The starting design was a 64-residue minibinder, two helices joined by an acidic loop, modelled against a bacterial HTH marR-type domain-containing protein. All structures and outcomes described here were computed predictions, and none was measured in the laboratory.

Target sequence: MPDRDILDLEHFLPYRLSVLSNRISQDIARLYADRFGLGITEWRVLAVLGRHHDIPAREVAERTAMDKVAVSRAIASLQAAGRIERQVRRDDRRHSMLRLSPAGRAIYDEVAPMALAYQRRLLEGLSPDERAALDRLLTRMEELELATRPG

Starting design: SRRAAYERALEALLDEFERWLRANLDDDDDDDFGLSPAGRDTFEYYDNQFRFFAFIEQTYIKNE

Co-folded model of the target and the binder:
Amino acid sequence: MPDRDILDLEHFLPYRLSVLSNRISQDIARLYADRFGLGITEWRVLAVLGRHHDIPAREVAERTAMDKVAVSRAIASLQAAGRIERQVRRDDRRHSMLRLSPAGRAIYDEVAPMALAYQRRLLEGLSPDERAALDRLLTRMEELELATRPG
Amino acid sequence: SRRAAYERALEALLDEFERWLRANLDDDDDDDFGLSPAGRDTFEYYDNQFRFFAFIEQTYIKNE
């Protein structure tokens, strides 16, 4: 087969965004992982529940944009650590509602400022014009219809 | 230590739960897990196990 269509990953935008996002997520994870025994998926679950009280597990998975099984495992891990609470109706076991426990809320309240401080330090490496351009470009890309449609 | 033993047991349970979910989860269902009635009984078993781990953590591990 000819290899004339070589995918140059270093100039392929989806790959670059993935690598950068993964690096940022790993850097932020160093702020909480050893201190609270949290993985990235667990932190994302806590972060969603910090903003959205009493939502079903399906909605948590949707908001993290992550694999449903991985999210369910993270929820179970957090539940076992006493950091979230699951309310299941005995007569409707098909749905459950999730919320942070007081311990989970305390962790969220400690980690969220650290994550924001990390973001501030990251952005200090950019000029004010660059920060504004980054925000504008990200917003524009989120609005691009072609990026989310087949064909 | 007691924490290390707890963490090993929990990790094994989480691995078992994840494998079970991947074999039984139906992504086409509107409910949380798309499970059969027998599957929901099994999920409840796991949920009870995680609740027990939460009790043990708070009672015996957190303040060791």
């Amino acid at each position: 087969m000819p290899d004339r269509d070589i995918l140059d990953l270093e100039h392929f935008l989806p790959y670059r965004l993935s690598v950068l996002s993964n690096r940022i997520s790993q850097d932020i994870a160093r702020l909480y992982a050893d201190r609270f025994g949290l993985g990235i998926t667990e932190w994302r679950v806590l972060a969603v529940l910090g903003r959205h009280h009493d939502i079903p597990a399906r909605e948590v998975a949707e908001r993290t944009a992550m694999d449903k099984v991985a999210v369910s495992r993270a929820i179970a891990s957090l539940q076992a650590a006493g950091r979230i609470e699951r309310q299941v109706r005995r007569d409707d076991r098909r749905h459950s509602m999730l919320r942070l426990s007081p311990a989970g809320r305390a962790i969220y309240d400690e980690v969220a400022p650290m994550a924001l401080a990390y973001q501030r330090r990251l952005l200090e490496g950019l000029s004010p014009d660059e920060r504004a351009a980054l925000d504008r470009l990200l917003t524009r890309m989120e609005e691009l219809e072609l990026a989310t449609r087949p064909g | 230590s007691r924490r290390a033993a707890y963490e090993r047991a929990l990790e094994a349970l989480l691995d078992e739960f994840e494998r079970w979910l991947r074999a039984n989860l139906d992504d086409d269902d509107d409910d949380d897990f798309g499970l059969s009635p027998a599957g929901r009984d099994t999920f409840e078993y796991y949920d009870n196990q995680f609740r027990f781990f939460a009790f043990i953590e708070q009672t015996y591990i957190k303040n060791e």

The binder's first helix lay along a target helix, with Leu10, Leu14, Phe17 and Leu21 covering the stretch from target Val69 to Ala80, and Glu11, Asp15 and Glu18 forming salt bridges to target Arg73. In the loop, Asp32 hydrogen-bonded to target Arg94 and Ser96. The second helix placed Phe50, Phe53 and Ala54 against target Ala80 and offered acidic side chains to target Arg86 and Arg93.

The first design, D27A with A54R, was predicted to bind worse than the start. Binder position 27 only grazed target Lys68 in either form. Binder Arg54 spread over target Ala80, Ala81 and Gly82 but lacked alanine's backbone hydrogen bond to Ala80. The bond from binder Tyr6 to target Ala80 also disappeared, as did the salt bridge from binder Asp41 to target Arg93.

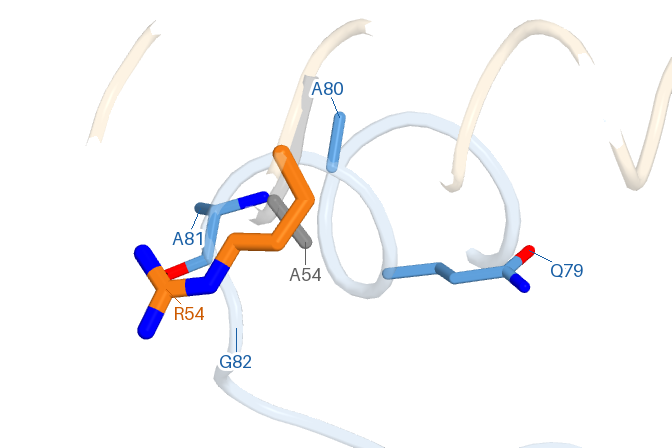
A54R beside target Gln79 to Gly82, with the old side chain in gray, the new one in orange and target residues in blue. Throughout, dashed lines are the polar contacts of just the one model drawn; some don't hold up in repeat predictions, and the text doesn't count them.

G39A with D41E was predicted to be neutral and was not retained. Binder position 39 made no lasting contact before or after. Target Arg93 lost its salt bridges to binder positions 41 and 44, while binder Phe33 settled against target Ala57 and Arg86, suggesting that the bridges were dispensable or that the new packing offset them.

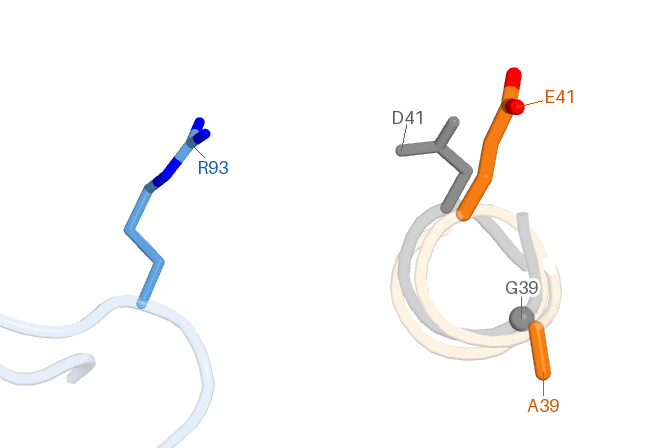
D41E and G39A with target Arg93.

The combination of F17S and L21N came out far behind the start in the prediction. Binder Phe17 had covered target Ser72, Arg73 and Ala76, and binder Leu21 had rested on target Val69. The variant could not be placed reliably, plausibly because small polar side chains could not replace that nonpolar surface.

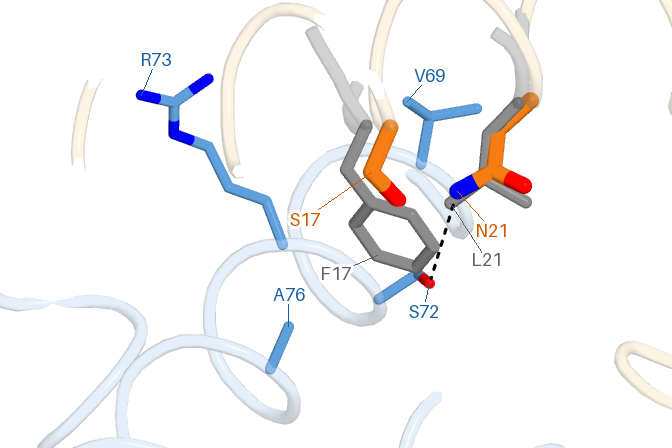
F17S and L21N with target Val69, Ser72, Arg73 and Ala76.

In the second helix, D47Q with F50H was predicted to be strongly deleterious. Binder Asp47 had bonded to target Gln79 and paired with Arg86, while binder Phe50 lay across target Ala76, Gln79 and Ala80. No dependable binding mode emerged, and either the lost charge or the more polar ring could have been responsible.

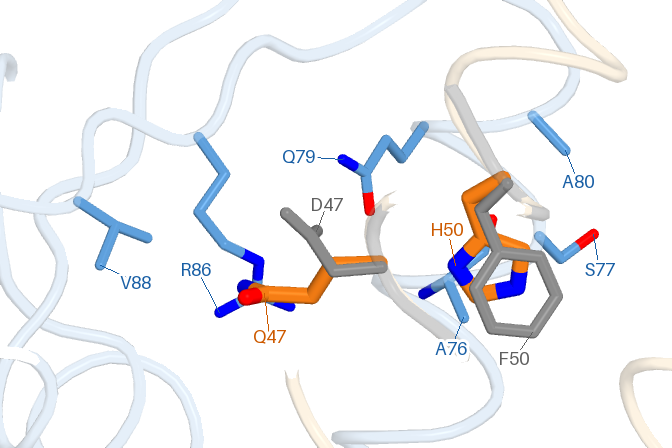
D47Q and F50H laid onto the earlier pose, with target Ala76, Gln79, Ala80 and Arg86.

A design carrying R22G and A54D was predicted to bind far worse than the start, and its position on the target was uncertain. Binder Arg22 had paired with target Asp67 and leaned on Val69; glycine can do neither and tends to destabilize helices. At binder position 54, aspartate would have brought a charge against the nonpolar target Ala80.

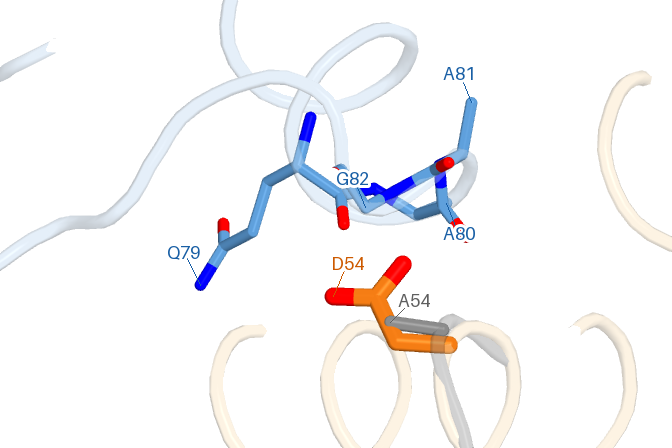
A54D laid onto the earlier pose, with target Gln79 to Gly82.

Y6W with F52L was predicted to be beneficial, and both substitutions were carried forward in the best design so far. Binder Tyr6 had hydrogen-bonded to the backbone of target Ala80, whereas Trp6 lay against target Ala80 and Ala81. A broad indole ring may suit this patch of small side chains. Binder position 52 had no stable target contact in either form, although an indirect contribution could not be excluded.

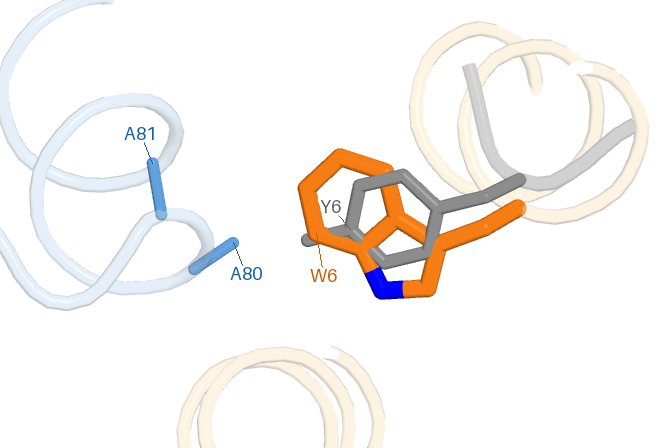
Y6W with target Ala80 and Ala81.

On this background, L10K with R51M fell far behind in the prediction. Binder Lys10 still met target Ala80 but introduced a charge near a nonpolar patch. Binder Met51 lost arginine's hydrogen bond to the backbone of target Arg86 and only brushed Gln79. Binder Trp6 also left target Ala80, and binder Asp32 lost its bonds to the backbone of target Arg94 and Ser96.

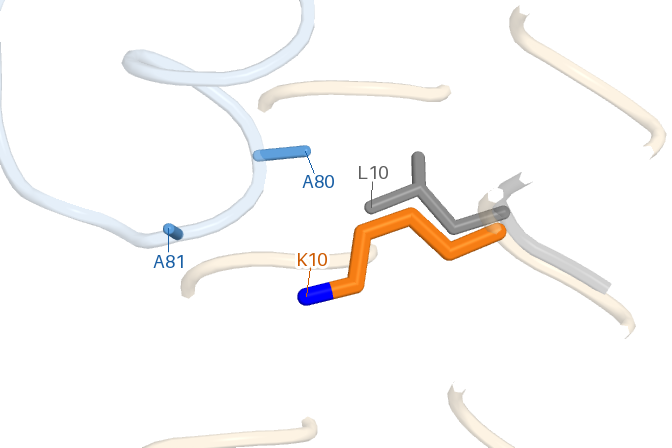
L10K with target Ala80 and Ala81.

Together, L14Y and R22V were predicted to be strongly deleterious, leaving no trustworthy model of the complex. Binder Leu14 had fitted among target Arg73, Ala76 and Ser77, where tyrosine may have been too bulky. Valine at binder position 22, like glycine earlier, could not supply the salt bridge to target Asp67.

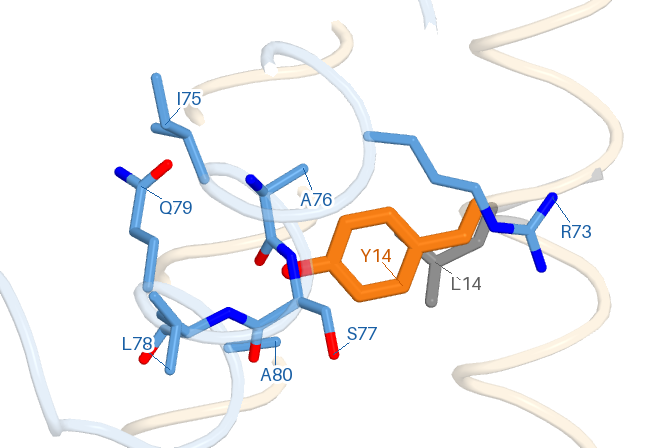
L14Y laid onto the earlier pose, with target Arg73, Ala76 and Ser77.

The design with E18D and D47E was predicted to bind worse than the best design so far. Binder Asp18 kept the salt bridge to target Arg73 but no longer reached Val69. Binder Glu47 kept the links to target Gln79 and Arg86, while binder Asp32 lost its bonds to the target backbone. With charge unchanged, side-chain length appeared to matter at one or both sites.

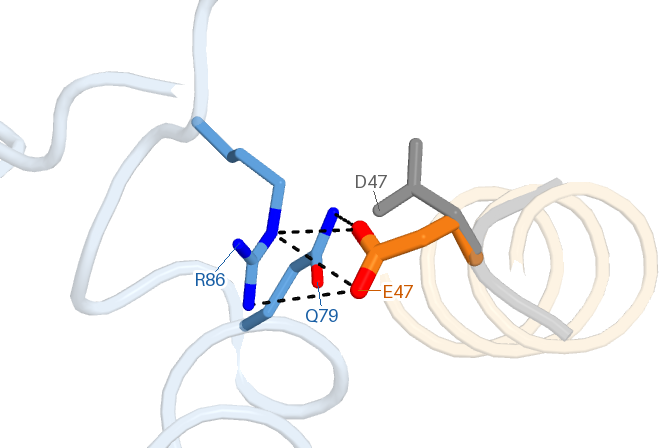
D47E with target Gln79 and Arg86.

D15E with A54K came out far behind in the prediction. Binder Glu15 lost the salt bridge to target Arg73, and binder Lys54 touched target Ala80 and Gly82 without alanine's backbone hydrogen bond. Binder Phe43 and Phe50 also withdrew from target Arg86 and Gln79, respectively. As with arginine and aspartate, a larger, charged residue at position 54 may have kept the second helix from seating closely, though none was tested alone.

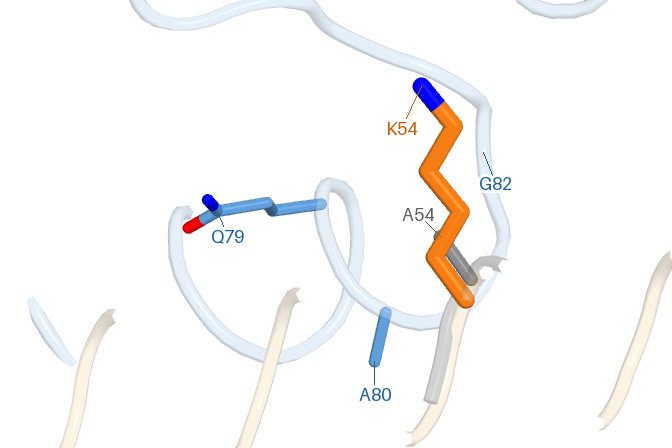
A54K with target Gln79, Ala80 and Gly82.

Combining E11D with D32R gave a design predicted to bind far worse. The shorter binder Asp11 lost the salt bridge to target Arg73. Binder Asp32 had nestled against target Arg94 and His95, hydrogen-bonding to Arg94 and Ser96, whereas Arg32 scarcely reached Arg94. A long, positive side chain was probably a poor match for this arginine-rich target loop.

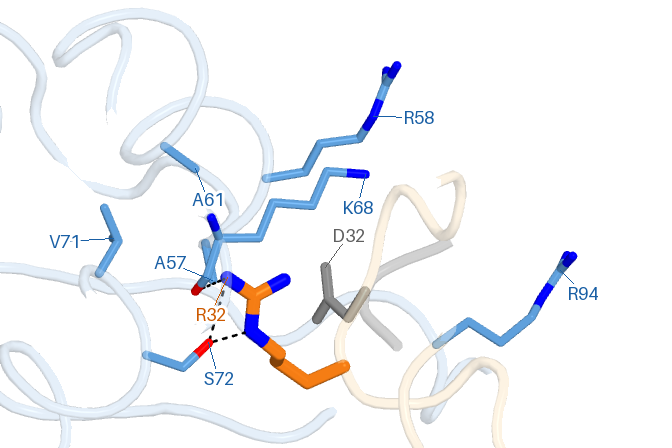
D32R with target Ala57, Arg58, Lys68 and Arg94.

D30P with D47Y was predicted to be strongly deleterious. Binder Pro30 lost the backbone hydrogen bond that Asp30 had made to target Arg58. Binder Tyr47 lay against target Gln79 and Arg86 and bonded to the latter's backbone, but could not replace the salt bridge. Bonds from binder Asp32 and Arg51 to the backbone of target Arg94 and Arg86, respectively, were also lost.

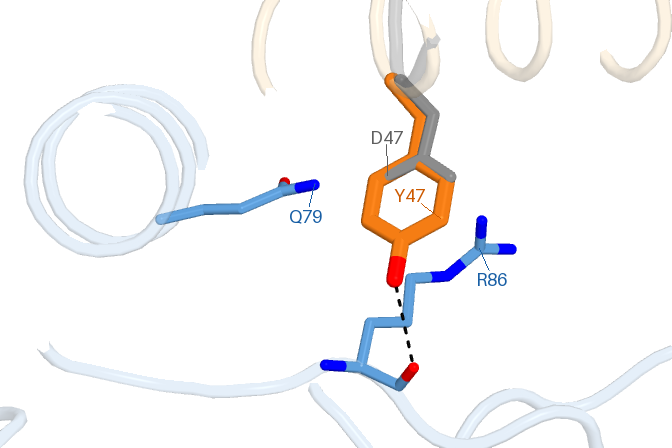
D47Y with target Gln79 and Arg86.

Paired with L21I, E11D came out about level in the prediction, and neither was kept. Binder Ile21 preserved the nonpolar contact with target Val69, while binder Asp11 again lost its bridge to target Arg73. Elsewhere, binder Arg22 lost its bridge to target Asp67, and gains included binder Phe33 against target Ala57. Neither bridge therefore seemed essential, which pointed to D32R as the likelier cause of the earlier decline with E11D.

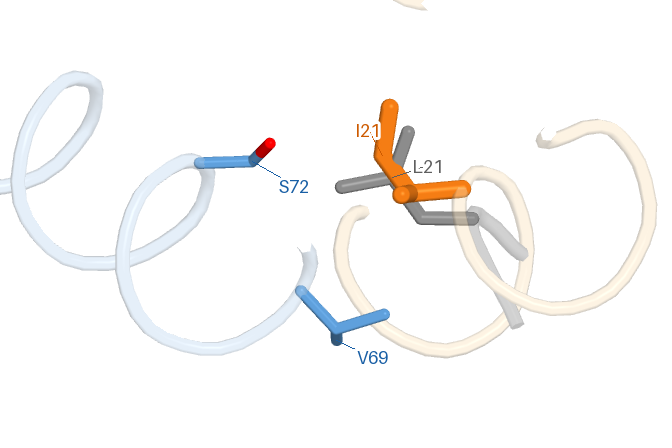
L21I with target Val69 and Ser72.

D29E with R40H came out ahead in the prediction and became the best design so far. Binder position 29 merely traded a glancing contact with target Lys68 for one with Arg58. Binder His40 stayed against target Arg94 without the close positive charge of Arg40, so relief of repulsion was a plausible, though not isolated, explanation. Binder Asp47 also gained packing against target Arg86, although the like charge of binder Arg51 now lay near that residue.

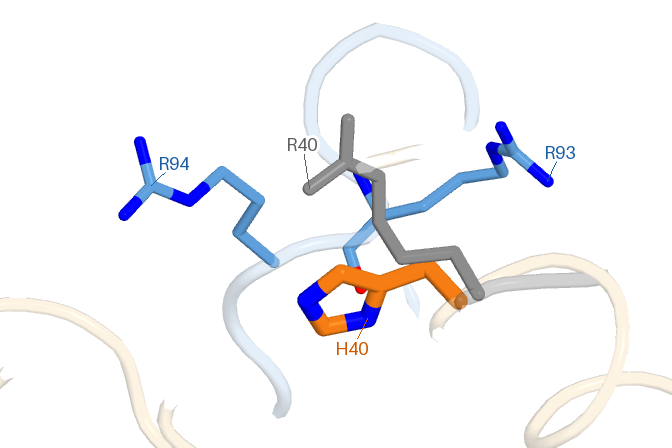
R40H with target Arg93 and Arg94.

From that design, D28N with E29L was predicted to bind far worse, and no reliable placement was found. Binder Asp28 had made no lasting contact and binder Glu29 had only skimmed target Arg58, so direct contacts did not explain the result. Reduced negative charge near a basic surface, or an altered loop shape, may have contributed.

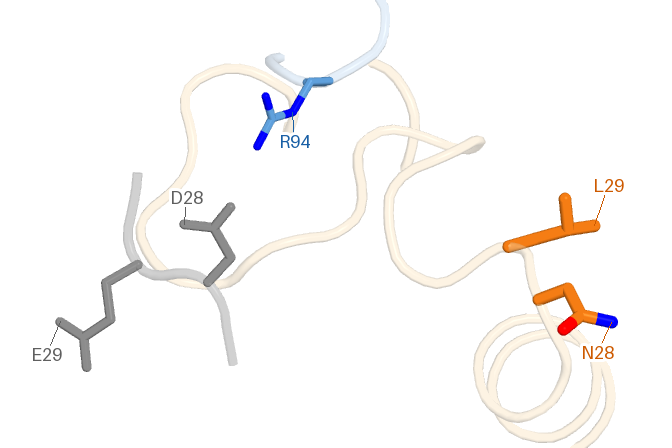
D28N and E29L laid onto the earlier pose, with target Arg94.

W20F with F33L was predicted to be deleterious. Binder position 20 had no consistent target contact in either form. Binder Phe33 had rested on target Ala57, whereas Leu33 only grazed target Lys68 and Ser72, and binder Asp47 lost its packing against target Arg86. The larger aromatic residues may have helped position the loop or support the fold.

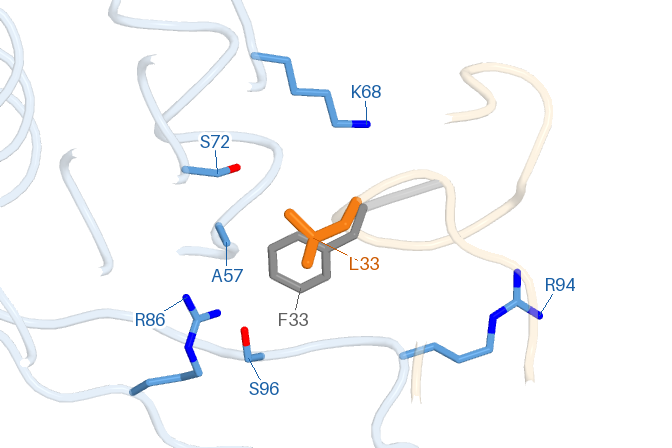
F33L with target Ala57, Lys68, Ser72 and Arg86.

The best design overall carried Y6W, D29E, R40H and F52L. It was predicted to bind far better than the start, with a confidently modelled interface.

Final design: SRRAAWERALEALLDEFERWLRANLDDDEDDDFGLSPAGHDTFEYYDNQFRLFAFIEQTYIKNE

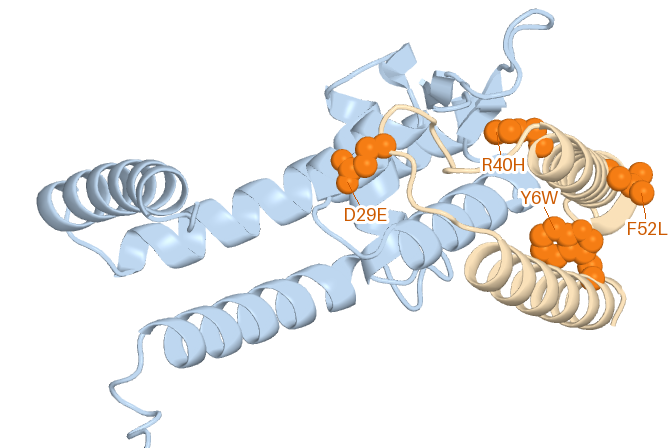
The final complex, with the target in pale blue, the binder in pale orange and side chains that differ from the start as orange spheres.

The predictions favored nonpolar coverage of the target helix from Val69 to Ala81, supplied by binder Trp6, Leu10, Leu14, Phe17, Phe50 and Phe53, with leucine or isoleucine at position 21 and a small alanine at 54. Around this core they favored complementary charges: binder Asp15 and Glu18 at target Arg73, binder Asp47 at target Arg86, and binder Arg22 beside target Asp67 and Val69. They also favored an acidic binder loop, with Asp32 bonded to the target backbone and Phe33 against target Ala57, and a largely uncharged residue such as histidine at binder position 40, next to target Arg94.

Because substitutions came in pairs, these assignments remained inferences. On that basis, the binder changes to avoid were polar or oversized residues in the nonpolar core, larger charged residues at position 54, replacement of Asp47, and loss of negative charge from the loop. Even exchanges between aspartate and glutamate were not reliably tolerated in the predictions.